Swapping side chains on a minibinder against a DUF2591 protein

The target is a DUF2591 domain-containing protein from Candidatus Accumulibacter vicinus. Its site consists mostly of loops, with some strand and helix, and mixes aromatic and aliphatic side chains with acidic ones.

Target sequence: MKIKDLSGEALNYAVCVAEGNGGKLSTEGFVYYLHEGSEFLIFPDYLSWADGGPIIERECITITAYGEASDSPKNPDYWEACIHARDETIVMTGSSPLEAAMKCYVAYKIGDEVEIPEELR

The starting design is a helical minibinder of 92 residues: MPTFEEMYEELDDEEKELVNKLKKEVEEKYGKRFELLINAFINSVEYFKWAKKNGIDSDLIKRQLDRSAELIIKYLPEFEELVEEIVEKLNQ

This is the structural model for those sequences.
């Protein structure tokens, strides 16, 4: 599945894989992992500031709001995120700062495509 | 690190009653459909209590407690009051 087409729990899954936590899916359809191989089960939500914010800070992800009315609109049409990696700049867009940033991170860590469980499509 | 069984035994009697009630009532209404979510919430309750007793301030444990509670309330809204009661007891 193309990274640009990811949203919701599919994107959350892809970020969980990119973080090196693997990709487990509960019977309820929630992404989870076992913390450091222990029995402590974590339900991440990388589309929240609590889980996504640390990734943005750690990876130095640039986030920009875009709109037809101005370069920095109060009600933007979309968000852009980018990572400057060695010899390339990785750019993704999304409907929120977190969506754009997490797509950008997944593209940086995994590439242009990721395997997504059928249940999350 | 103690096991979750050992951490459960360190809950007070009221906390034990509340988590057992939640698990029983969800199982009665939904069977095993939400078992993983409920067990994850209960484990986070046990771990949070243990961490607090031992002076450990873990953002990961707190975030997991809050997230699992939010998921239960979202998908099982009839259990909101019970979940909130459990979380409130932990913060005492």
């Amino acid at each position: 599945m193309k990274i640009k087409d990811l949203s919701g729990e599919a994107l959350n899954y892809a970020v969980c894989v990119a973080e090196g936590n693997g990709g487990k899916l509960s019977t309820e359809g929630f992404v989870y992992y076992l913390h450091e191989g222990s029995e402590f089960l974590i339900f991440p939500d990388y589309l929240s500031w609590a889980d996504g914010g640390p990734i943005i800070e750690r990876e130095c992800i640039t986030i920009t709001a875009y709109g037809e009315a101005s370069d920095s609109p109060k009600n933007p049409d979309y968000w852009e995120a980018c990572i400057h990696a060695r010899d390339e700049t990785i750019v993704m867009t999304g409907s929120s700062p977190l969506e754009a940033a997490m797509k950008c991170y997944v593209a940086y860590k995994i590439g242009d495509e990721v395997e997504i469980p059928e249940e999350l499509r | 690190m103690p096991t979750f069984e050992e951490m459960y035994e360190e809950l007070d009697d009221e906390e034990k009653e509340l988590v057992n009630k939640l698990k029983k009532e969800v199982e009665e209404k939904y069977g095993k459909r939400f078992e993983l979510l409920i067990n994850a919430f209960i484990n986070s309750v046990e771990y949070f209590k243990w961490a607090k007793k031992n002076g450990i301030d873990s953002d990961l444990i707190k975030r997991q407690l809050d997230r699992s509670a939010e998921l239960i309330i979202k998908y099982l809204p009839e259990f909101e009051e019970l979940v909130e009661e459990i979380v409130e007891k932990l913060n005492q």

All structures and outcomes here are computed predictions, and no binding was measured. Each trial makes a swap in the best design so far and is compared with it. A swap is carried forward only where stated.

Trial 1, L37K, is predicted to weaken binding greatly. The binder's Leu37, on helix 3, rests against the target's Phe43, and with lysine the binder cannot be placed reliably. A charged group is probably a poor substitute for leucine on this nonpolar surface.

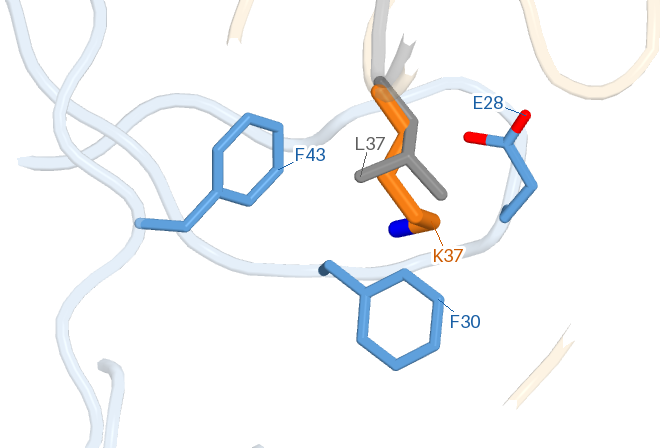
L37K, with the old side chain in gray, the new one in orange and the target's Glu28, Phe30 and Phe43 in blue. Dashes in these pictures mark polar contacts in a single prediction; the description keeps to bonds found in a majority of the models.

In trial 2, F34Y scores about level with the starting design and is not kept. Either ring lies against the target's Glu28, so the added hydroxyl seems to be tolerated without contributing much.

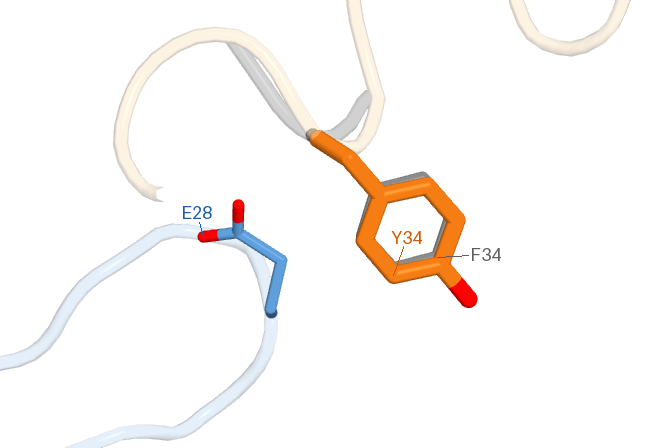
F34Y beside the target's Glu28.

Trial 3, Q64V, is disfavored by the calculation. The binder's Gln64, on helix 4, touches the target's Phe40 and Ile42 and hydrogen-bonds to the backbone of Leu41 and Phe43. Valine preserves the packing, but its side chain cannot form hydrogen bonds, which likely explains the loss.

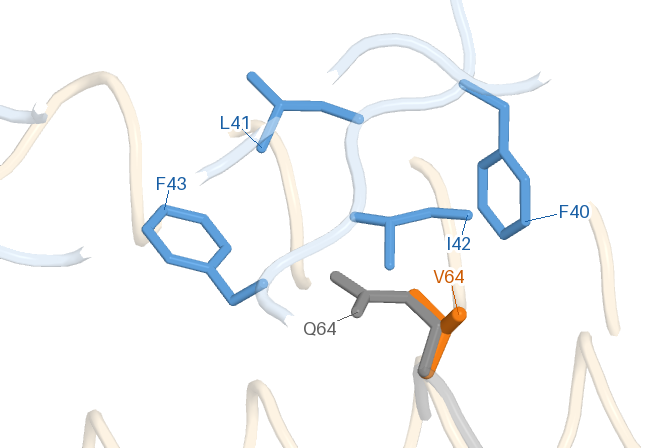
Q64V with the target's Phe40, Leu41, Ile42 and Phe43.

Trial 4 makes L36S, which leaves predicted binding about unchanged and is set aside. The binder's Leu36 contacts the target's Ser26, Tyr32 and Leu41. Serine trades these for a backbone hydrogen bond to the target's Glu28, which the binder's Leu37 now also reaches. The gains may offset the losses.

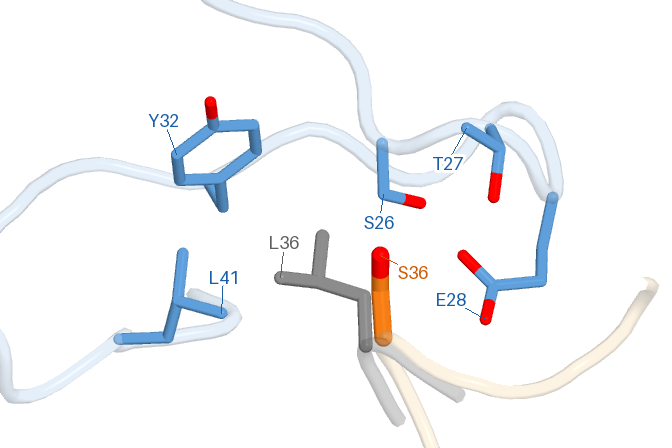
L36S with the target's Ser26, Thr27, Glu28, Tyr32 and Leu41.

In trial 5, E46Y scores below the starting design. Neither side chain makes lasting contact with the target, although elsewhere the binder's Phe4 loses touch with the target's Phe40. The effect may be indirect, and the contacts do not show how it arises.

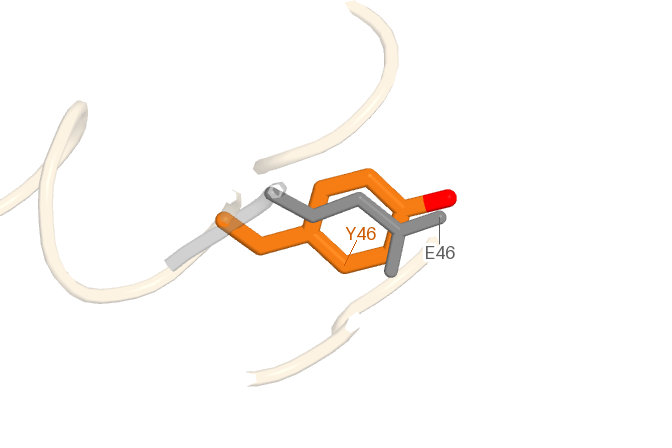
E46Y, with no target residue near enough to draw.

The calculation's verdict on trial 6, R67F, is strongly unfavorable. The binder's Arg67 lies along the target's Phe43 and Asp45, whereas phenylalanine yields no dependable model of the complex. Arginine plausibly suits both neighbors, offering a hydrocarbon stem to the ring and a positive tip to the acid. Phenylalanine is stiffer and uncharged.

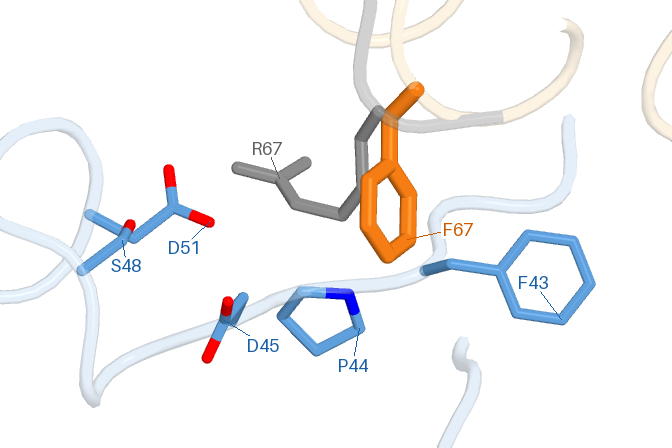
R67F with the target's Phe43, Pro44, Asp45, Ser48 and Asp51.

Trial 7, R63H, is predicted to weaken binding. The binder's Arg63 touches the target's Ala50 and forms a salt bridge with Asp51. Histidine, shorter and mostly neutral, retains only the Ala50 contact, suggesting that the charge pair matters.

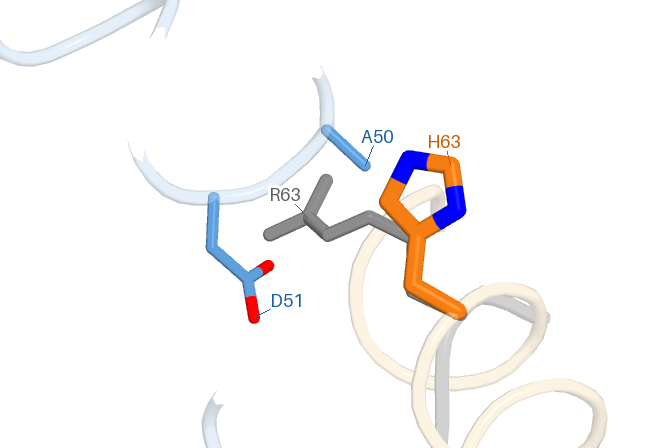
R63H near the target's Ala50 and Asp51.

With F4L, trial 8 scores below the starting design. The binder's Phe4, on helix 1, spans the target's Glu39 and Phe40, while leucine reaches only Glu39. The binder's Met1 picks up the target's His35 and Phe40, but its Leu37 parts from the target's Phe43. This rearrangement apparently fails to replace the ring.

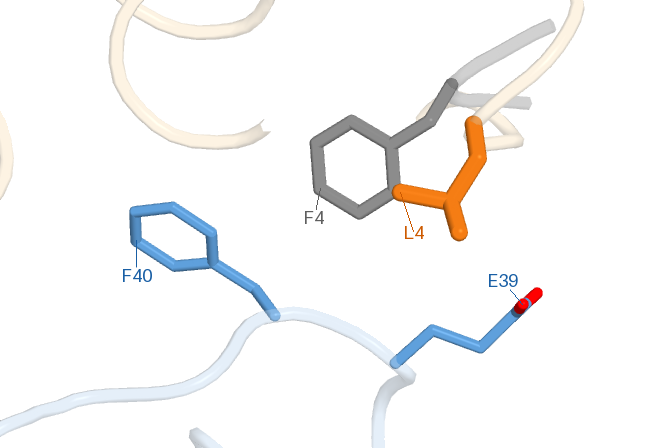
F4L beside the target's Glu39 and Phe40.

In trial 9, L60A scores far below the starting design. The binder's Leu60 nestles against the target's His35 and Ile42, and with alanine the prediction finds no convincing placement. A methyl group is probably too small to fill that space.

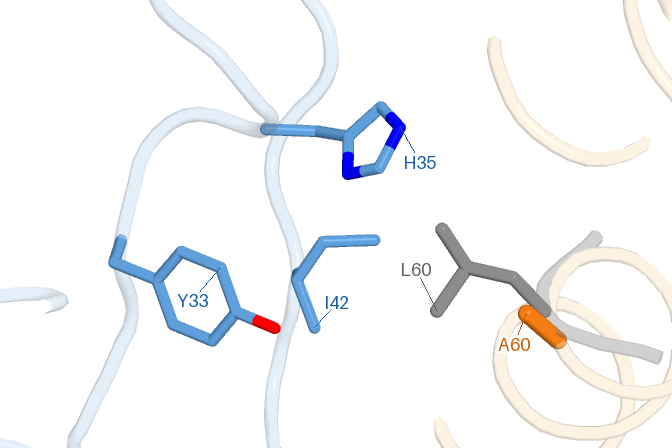
L60A with the target's Tyr33, His35 and Ile42.

Trial 10, F4D, is disfavored. Unlike phenylalanine, aspartate has no stable hold on the target's Glu39 or Phe40, and the glutamate may repel it. The binder's Leu36 and Ile61 gain contact with the target's Phe43 and Phe40, respectively, while its Leu71 leaves the target's Phe30. Both swaps at position 4 suggest a preference for a large ring.

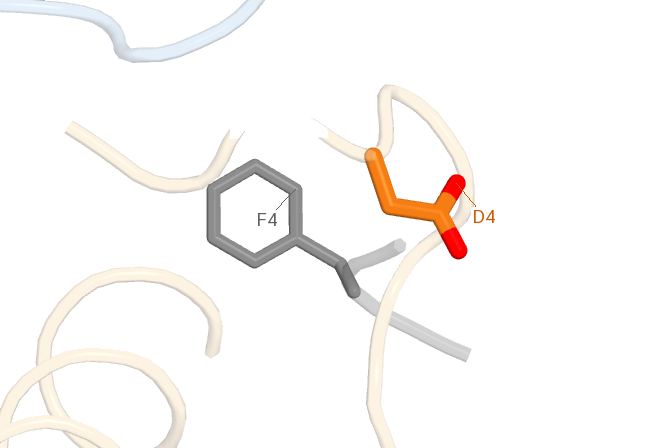
F4D, with the old binder laid onto the new pose and no target residue close enough to draw.

Trial 11, A40G, is predicted to strengthen binding and is carried forward. The binder's Ala40 sits against the target's Leu41 and Phe43, which glycine only grazes. However, the binder's Leu37 now reaches the target's Phe30, and its Gln64 and Ser68 pack against the target's Phe43. Removing a methyl group may let the helices settle closer around that ring, outweighing glycine's usual cost to helix stability.

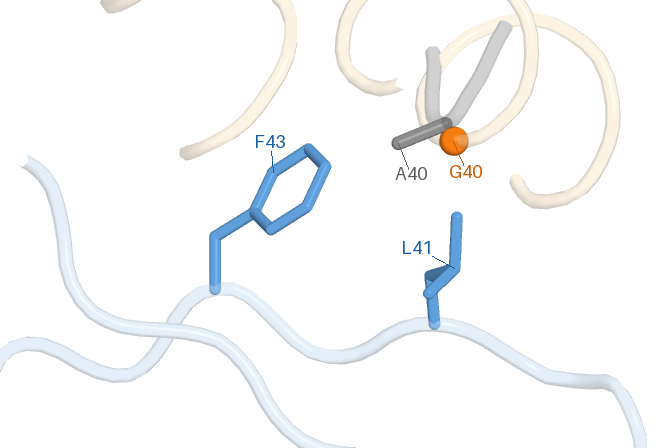
A40G beside the target's Leu41 and Phe43.

In trial 12, L36I scores below the best design so far, which now contains A40G. Isoleucine keeps the target's Ser26 and Tyr32 but exchanges Leu41 for Phe43, and the binder's Arg33 gains a backbone hydrogen bond to the target's Thr27. Serine also lost Leu41, without penalty in the earlier design, so that loss is a doubtful explanation. Isoleucine's branch near the backbone may fit awkwardly.

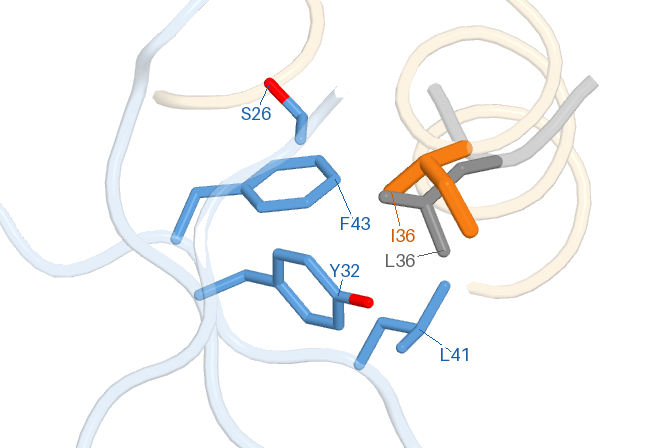
L36I with the target's Ser26, Tyr32, Leu41 and Phe43.

Trial 13, R33E, is favored by the calculation and joins A40G. Arginine only brushes the target's Glu28, and glutamate is similarly marginal against Thr27 and Glu28. Elsewhere, the binder's Ile61 gains contact with the target's Phe40. The local contacts do not explain the improvement, since an acid near another acid would ordinarily be unfavorable.

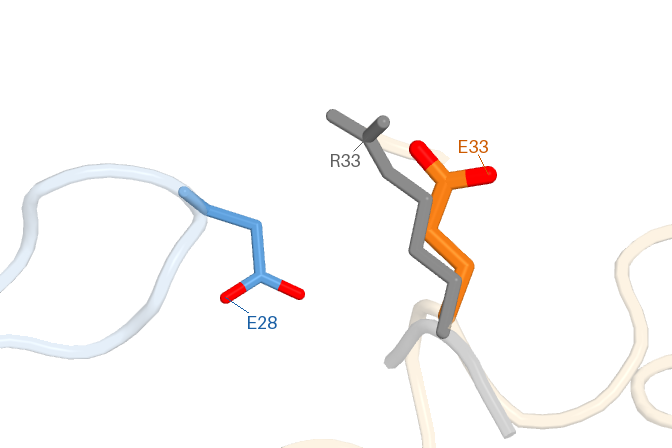
R33E near the target's Glu28.

In trial 14, S44A scores above the design carrying A40G+R33E and is kept as well. Both serine and alanine hardly reach the target's Phe40, and no new contact accounts for the gain. Alanine's greater tendency to form helices may steady helix 3, or its nonpolar character may better suit the nearby ring.

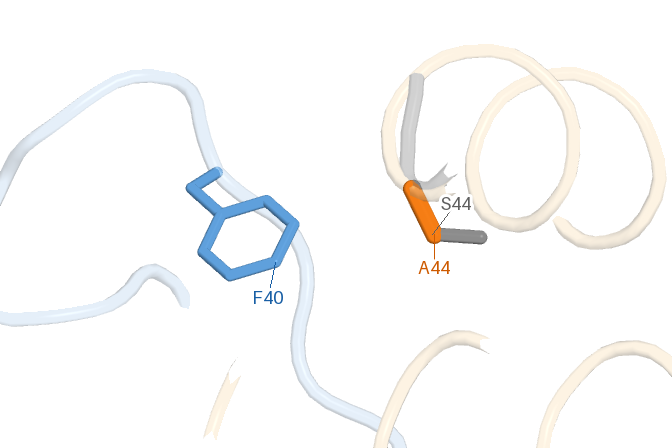
S44A beside the target's Phe40.

Trial 15 introduces L71F, and predicted binding weakens sharply against the best design so far. Phenylalanine meets the target's Phe30 and Phe43 just as leucine does, but the binder's Leu37 loses the target's Phe43 and its Ile61 loses the target's Phe40. The larger side chain may wedge the surfaces apart, so a swap can keep its own contacts while costing others.

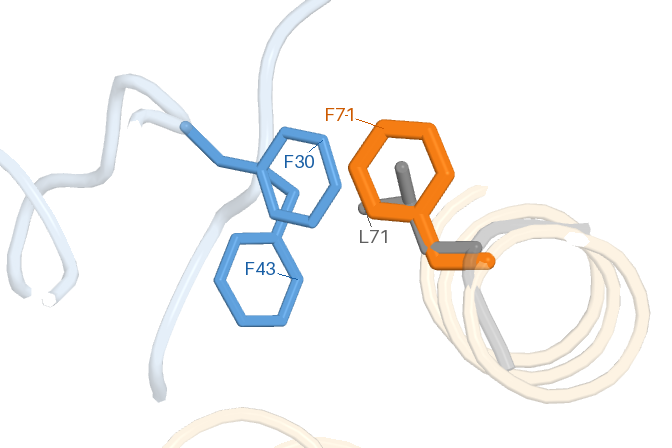
L71F with the target's Phe30 and Phe43.

Trial 16, L60K, is heavily disfavored. Lysine gives up leucine's contacts with the target's His35 and Ile42 and finds no lasting replacement. Packing also disappears between the binder's Ile61 and the target's Phe40, and between its Gln64 and the target's Phe43. Together with L60A, this suggests that the position needs both bulk and nonpolar character.

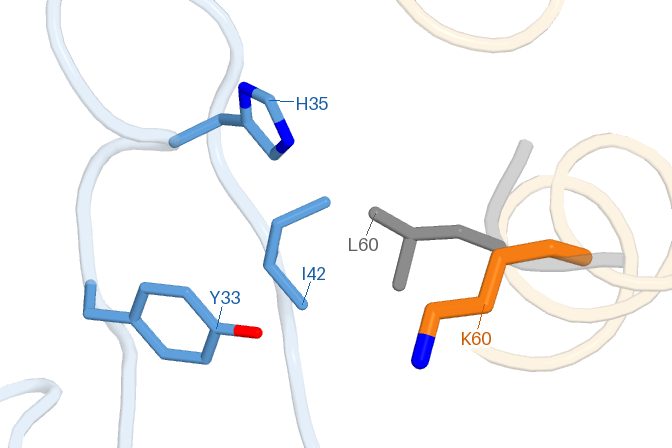
L60K with the target's Tyr33, His35 and Ile42.

The best design overall carries A40G+R33E+S44A, scores far above the start and has a confidently predicted interface.

Its sequence is: MPTFEEMYEELDDEEKELVNKLKKEVEEKYGKEFELLINGFINAVEYFKWAKKNGIDSDLIKRQLDRSAELIIKYLPEFEELVEEIVEKLNQ

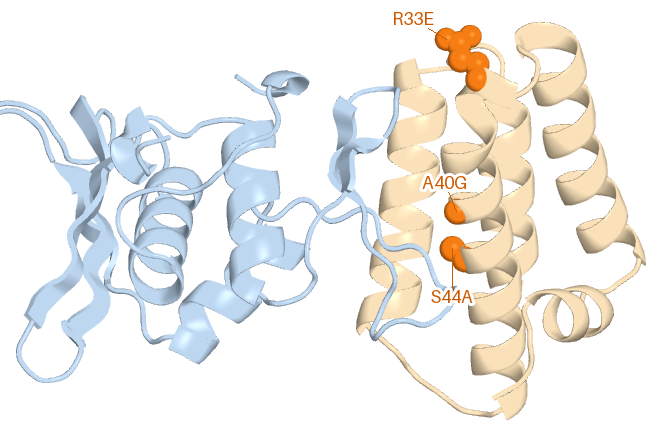
The final complex, with the target in pale blue, the binder in pale orange and the changes A40G+R33E+S44A as orange spheres.

The predictions favor a binder that fits closely around the target's loop from Phe40 to Phe43 and the nearby Phe30. On the binder, that means leucine at positions 37, 60 and 71, an aromatic ring at 4, and glutamine at 64 to hydrogen-bond with the loop's backbone. Arginines at 63 and 67 complete the modelled interface through salt bridges to the target's Asp51 and Asp45.

Small side chains are favored beside that loop, with glycine at binder position 40 and alanine at 44, and glutamate is preferred to arginine at 33 for unclear reasons. Tyrosine at 34 and serine at 36 are tolerated in the starting design. The predictions argue against lysine at 37 or 60, smaller residues at 4 or 60, phenylalanine at 67 or 71, isoleucine at 36, tyrosine at 46, and swaps that remove the polar bonds at 63 or 64.